# Swapping residues in a minibinder for a Cytophagales HAD-IA family hydrolase

Target hydrolase: MNLLFDLDNTLINSEKARQLRTGRQWAKVYAQIPNFDPYDDLIDTLIDVNNKHPIYIITSSPGSYAQRVCSAWNIPHQGLTAYHDTANHKPHPQPFSYTLERYGLDPDECISFGDDVKDIVASQKAGIRSVACLWGAVDVKTLVEAKADHILNTVEELRPFLQSLE

Starting binder: QPLPPKSQAYDRAWDVLAEIQQLQEKGLPDAELEAKAEALLSELGPEALEAVEELPAEFFAGHPKQRNQFKRIFRKFLRQ

The predicted pose of the binder on its target:
Amino acid sequence: MNLLFDLDNTLINSEKARQLRTGRQWAKVYAQIPNFDPYDDLIDTLIDVNNKHPIYIITSSPGSYAQRVCSAWNIPHQGLTAYHDTANHKPHPQPFSYTLERYGLDPDECISFGDDVKDIVASQKAGIRSVACLWGAVDVKTLVEAKADHILNTVEELRPFLQSLE
Amino acid sequence: QPLPPKSQAYDRAWDVLAEIQQLQEKGLPDAELEAKAEALLSELGPEALEAVEELPAEFFAGHPKQRNQFKRIFRKFLRQ
């Protein structure tokens, strides 16, 4: 099963830079990357499962930022689709369909993880099973109401869930 | 798999713009800022320079002084 992950507030807690990113203060965003917070053992879990479950990142953030975050926090991935790779952005399905085409992936062999309604809507429109990840969600109620195919409340639930896909 | 050449160019351009923004925020004299920005731009290949021309509206959104200053520097750089 191919794992398609959002980056910010899904793989890493980047809240310290949220206002800086919105404010287009990119030099200050880069300076904050080492100060982000990991979610429990999430990254270690991904490292453990990466040989059985290829990991792809689909983010609405610029590619340089995403690469810097992944490098700083050792986030494993075989592919990255970033903001400037597509003309249309989440909740539009194009970032997902682009990733499927670029990496030769079957949508039935993919599962998408995200913390925002936009992630759920985009993946569903691309025909990809969706998982709402609550541990980094800003608006949990709205995310739950988006009716993802699965809901993970805590990082601890991820490993048993991935084992159930095997 | 390596990123497409255009994706790599956009990433490099974004980094150069971020570095120039940092220099702008230091309050350097205009001539010193221009020289440092020109040095950064001179290291870019043609695809990254094309991306640097495209990205400032998005990169500097909400920062018109930084954007206008960069555009003047970039026009001068292109004229050599």

All structures and binding effects described here are computed predictions, and none has been measured.

## Candidate 1

Is the binder swap F59→I predicted to be favourable for binding?

Result: No, unfavourable. In the starting design, F59 on helix 3 rests against target W26. With isoleucine, no reliable bound structure emerges. A branched side chain may be a poor substitute for an aromatic ring beside tryptophan.

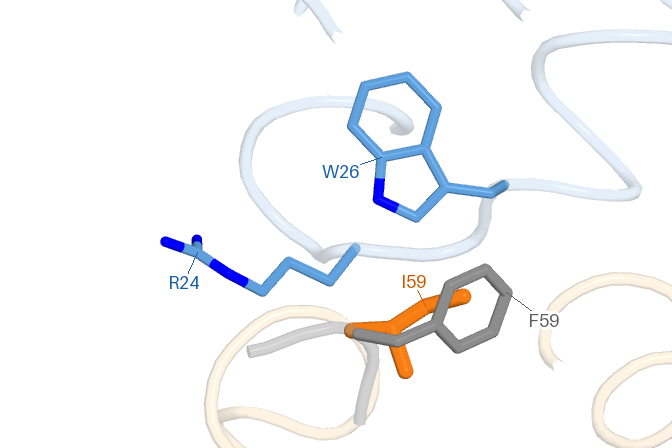
F59→I near target R24 and W26, with the old side chain gray, the new one orange and target residues blue. Throughout, dashed lines are the polar contacts of just the one model drawn; the text follows the consensus of the predictions, so the two can differ.

## Candidate 2

Do D11→Y and A18→W together enhance predicted binding?

Result: No, they reduce it greatly. On helix 1, D11 lies against target G63 and S64, hydrogen-bonding to the S64 backbone and Q67, while A18 touches target Y30. The candidate cannot be placed with confidence. Large rings may crowd these sites, though neither swap can be blamed individually.

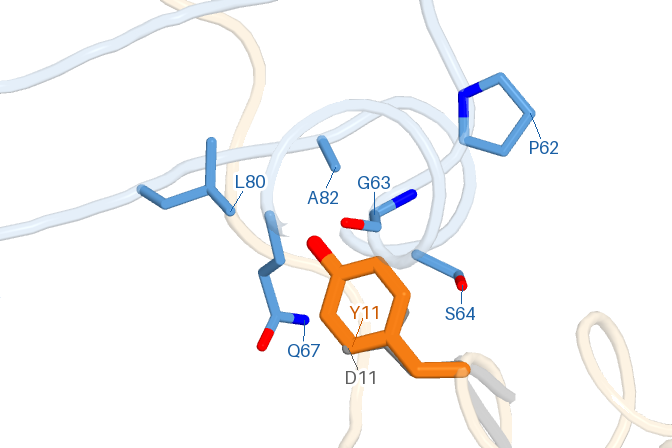
D11→Y, overlaid on the earlier design's pose, near target G63, S64 and Q67.

## Candidate 3

Do F59→W and H63→F weaken or strengthen the modelled association?

Result: They weaken it sharply. Binder F59 meets target W26, and binder H63, in a loop, leans on target R24 and hydrogen-bonds to the G23 backbone. The new binding arrangement is uncertain. Phenylalanine cannot make that side-chain bond, and tryptophan may be too bulky; either could contribute.

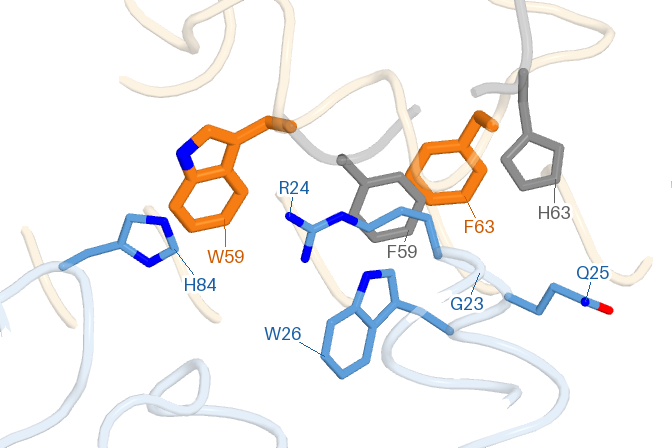
F59→W and H63→F, overlaid on the earlier design's pose, near target G23, R24 and W26.

## Candidate 4

Could E58→R with F59→A give a tighter predicted hold?

Result: No, a much looser one. E58 on helix 3 lies against target H84 and hydrogen-bonds to it. This pair reverses its charge and removes the neighbouring ring that meets target W26. No dependable pose results, and the two effects cannot be separated.

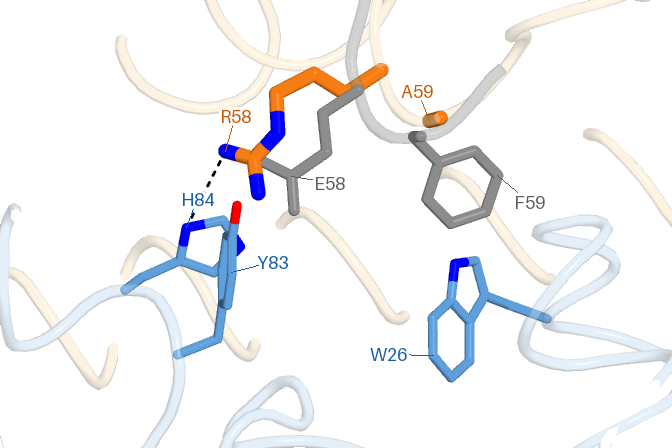
E58→R and F59→A near target W26, Y83 and H84.

## Candidate 5

Do E25→A and E58→K strengthen computed binding?

Result: No, it gets far weaker. E25 on helix 1 only grazes target K28, whereas E58 bonds to target H84. The model finds no convincing placement. Lysine cannot accept a hydrogen bond as glutamate can, making it a plausible but unproven cause.

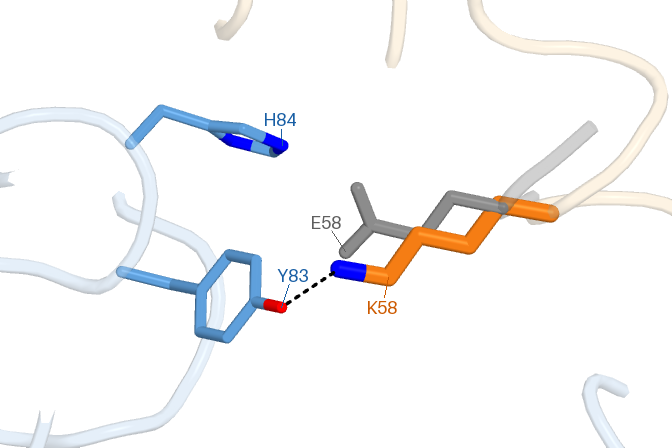
E58→K beside target Y83 and H84.

## Candidate 6

Going by the predictions, would I regret ordering Q22→R with E58→Q?

Result: Probably, as modelled binding gets worse. Q22 on helix 1 sits against target A27, and the new contacts are uncertain. Glutamine keeps the length of E58 without its charge, hinting that target H84 prefers an acidic partner, although the arginine could also be responsible.

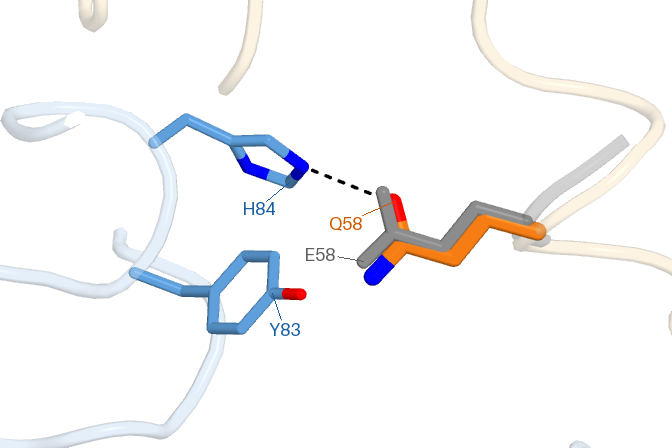
E58→Q beside target Y83 and H84.

## Candidate 7

Is D11→N a favourable swap for predicted binding?

Result: Yes, strongly so, and it becomes the current lead. N11 nestles against target G63 and S64 and hydrogen-bonds to the S64 backbone and Q67, just as aspartate does. The contacts therefore leave the gain unexplained. A neutral amide may be easier to shield from water than a charged carboxylate.

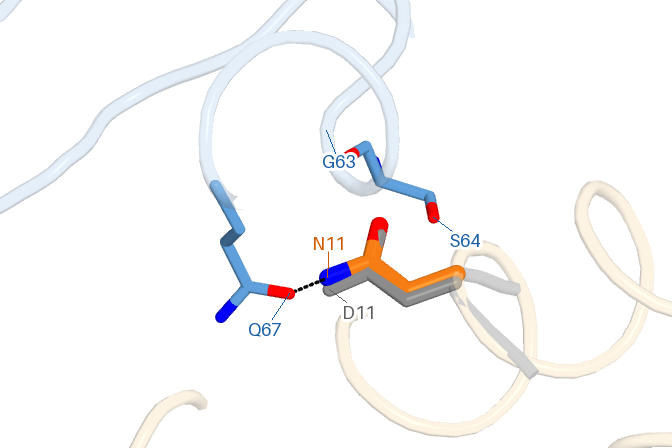
D11→N beside target G63, S64 and Q67.

## Candidate 8

Does adding L3→E and D15→E enhance modelled binding?

Result: No, it reduces it. L3, in the opening loop, skims target Q67, L80 and R102; glutamate there hydrogen-bonds to Q67, while binder N11 loses its own bond to that residue. On helix 1, the longer E15 keeps aspartate's hydrogen bond to target S64 and salt bridge with R68, but loses the bond to Y30. Binder E58 also loses a backbone hydrogen bond to target R24. These losses may outweigh the new contacts.

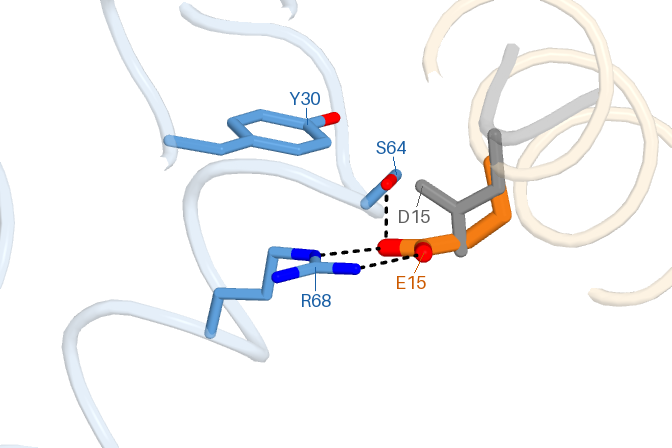
D15→E among target Y30, S64 and R68.

## Candidate 9

Does E58→D weaken or strengthen the predicted association?

Result: Neither, to any clear degree, so the current lead stays. The shorter acid keeps the hydrogen bonds to target H84 and R24. It no longer packs against H84, and binder A18 slips away from target Y30. Charge and hydrogen bonding seem to matter more than length here.

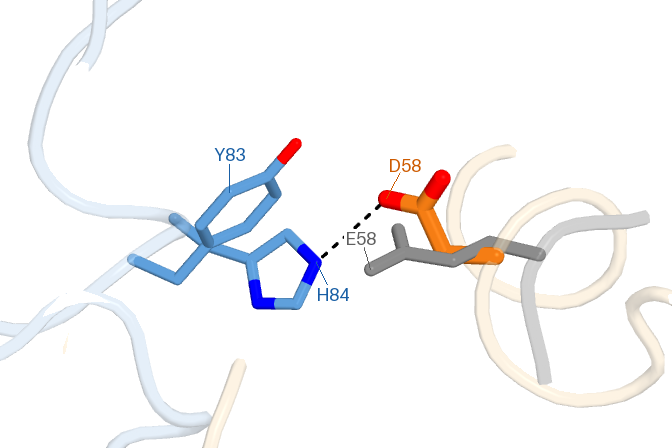
E58→D beside target Y83 and H84.

## Candidate 10

Could L3→E alone tighten the computed hold?

Result: No, it loosens it. Glutamate again replaces leucine's light contacts with a hydrogen bond to target Q67, which may not repay the cost of drawing a charge away from water. Because this swap suffices for a predicted loss, candidate 8 cannot establish that D15→E is harmful.

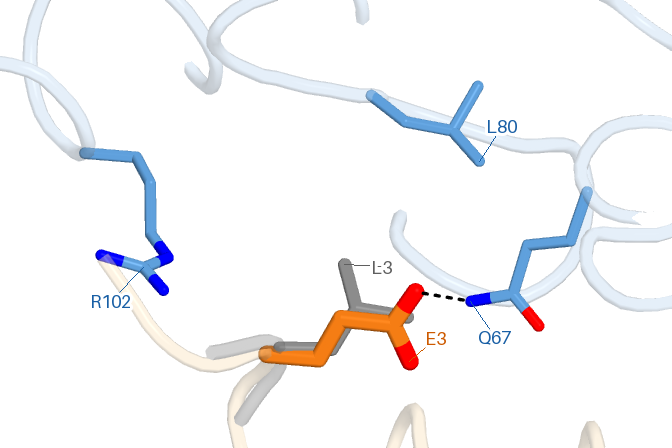
L3→E near target Q67, L80 and R102.

## Candidate 11

Do A18→V and Q22→A strengthen predicted binding?

Result: Yes, and both carry forward with N11 in the current lead. Valine keeps alanine's contacts with target W26 and Y30 and also reaches A27. Binder A22 only brushes A27, while binder Q21 now packs against it. The hydrogen bond to target Y30 passes from binder D15 to W14. A modestly larger nonpolar group may fill this patch better, but the credit belongs to the pair.

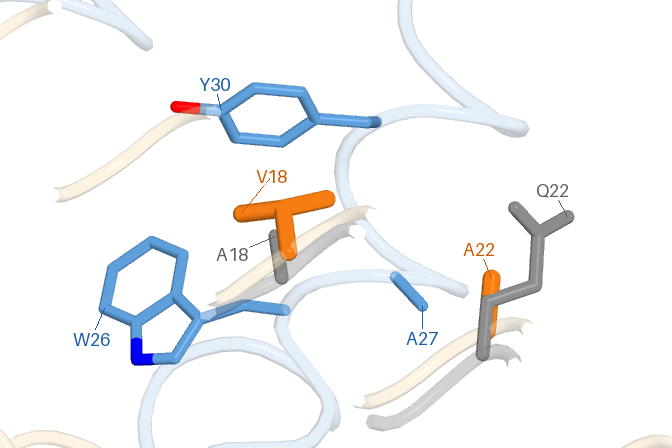
A18→V and Q22→A beside target W26, A27 and Y30.

## Candidate 12

Is S7→R a swap I'd regret, judging by modelled binding?

Result: Probably, since predicted binding worsens. S7 on helix 1 hydrogen-bonds to target D85. Arginine forms a salt bridge with D85 and bonds to the target's L80 backbone, but brings its positive charge close to target R102. That repulsion may outweigh the added attraction.

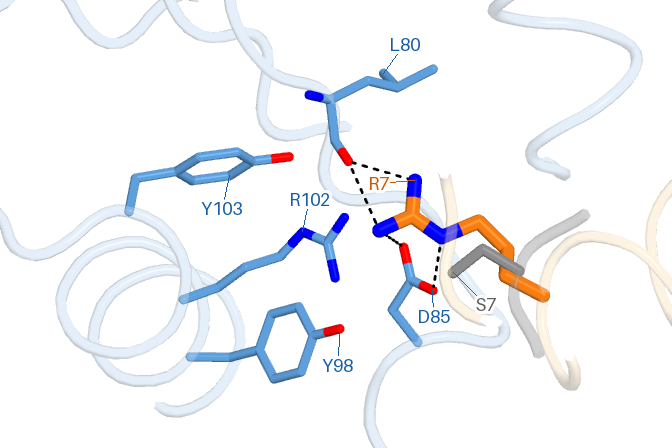
S7→R among target L80, D85 and R102.

## Candidate 13

Are E25→F and E50→D favourable for computed binding?

Result: They are about neutral, and neither is kept. Binder E25 hardly reaches target A27 and K28, whereas phenylalanine lies against both and against target Q25. Position 50, on helix 3, makes no lasting target contact with either acid. Extra packing at the interface's edge apparently adds little.

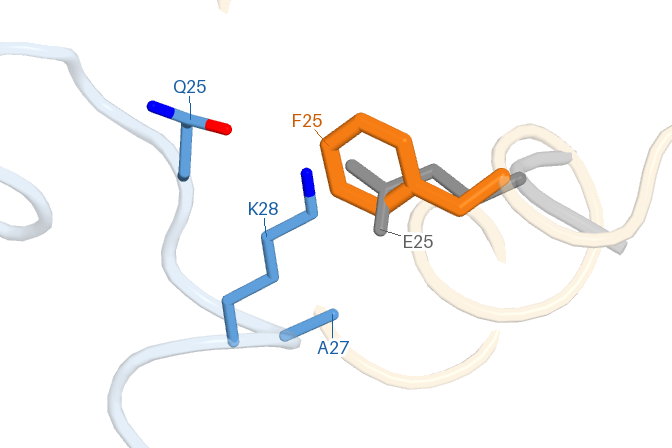
E25→F beside target Q25, A27 and K28.

## Candidate 14

Does L3→I enhance predicted binding?

Result: No, it is essentially unaltered, and the current lead stands. Isoleucine grazes target Q67 and R102 as leucine does, losing only a faint contact with L80. This loop position seems to tolerate a similar nonpolar residue better than an acid.

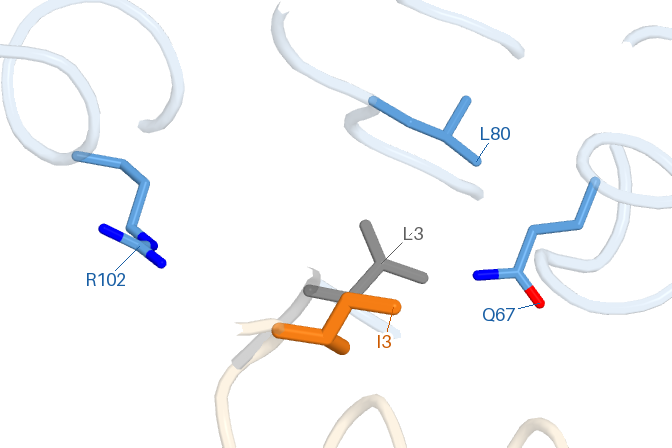
L3→I near target Q67, L80 and R102.

## Candidate 15

Do Y10→G and A22→I weaken or strengthen the modelled association?

Result: They weaken it severely, leaving no trustworthy pose. Glycine removes the ring that binder Y10 lays against target H84 and may destabilise helix 1. Isoleucine adds branched bulk where A22 just reaches target A27. Either swap could contribute.

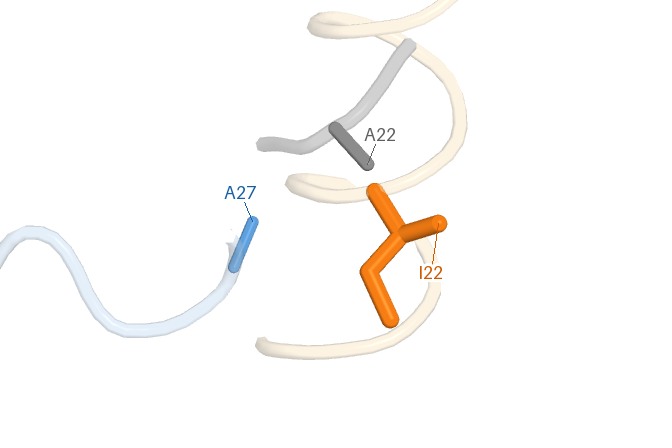
A22→I beside target A27.

## What this target wants

Candidate 11 is the best design overall. It carries D11→N, A18→V and Q22→A, and is predicted to bind far better than the start, with a confidently modelled interface.

Final binder: QPLPPKSQAYNRAWDVLVEIQALQEKGLPDAELEAKAEALLSELGPEALEAVEELPAEFFAGHPKQRNQFKRIFRKFLRQ

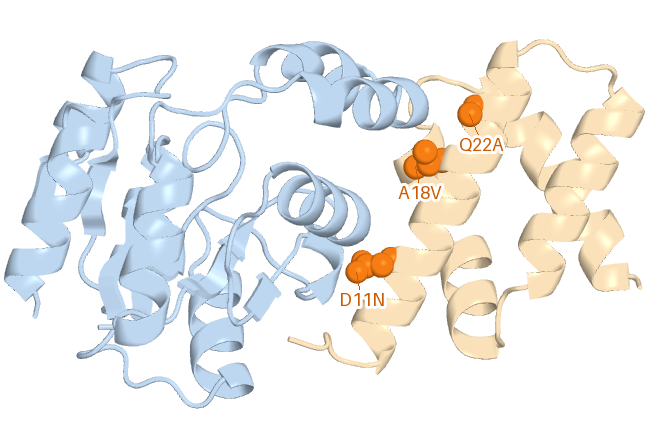
The final complex, with the target pale blue, the binder pale orange and side chains that differ from the start as orange spheres.

On binder helix 1, the predictions favour a small neutral amide at position 11, against target G63, S64 and Q67, and valine at 18 paired with alanine at 22, by target W26, A27 and Y30. They also favour serine over arginine at 7, facing target D85.

The favoured design keeps binder Y10, W14 and L55 around target H84, with W14 also reaching W26 and Y30. Binder D15 pairs with target R68, while binder Q21 and H63 hydrogen-bond to the target backbone between G23 and A27. These residues are not tested individually.

On helix 3, the predictions favour phenylalanine at 59 against target W26 and an acid of either length at 58 beside target H84. They argue against isoleucine at 59, glutamate at 3 and a positive charge near target R102. Paired swaps add more tentative warnings against large rings at 11 and 18, losing the acid at 58, and stripping the ring from 10.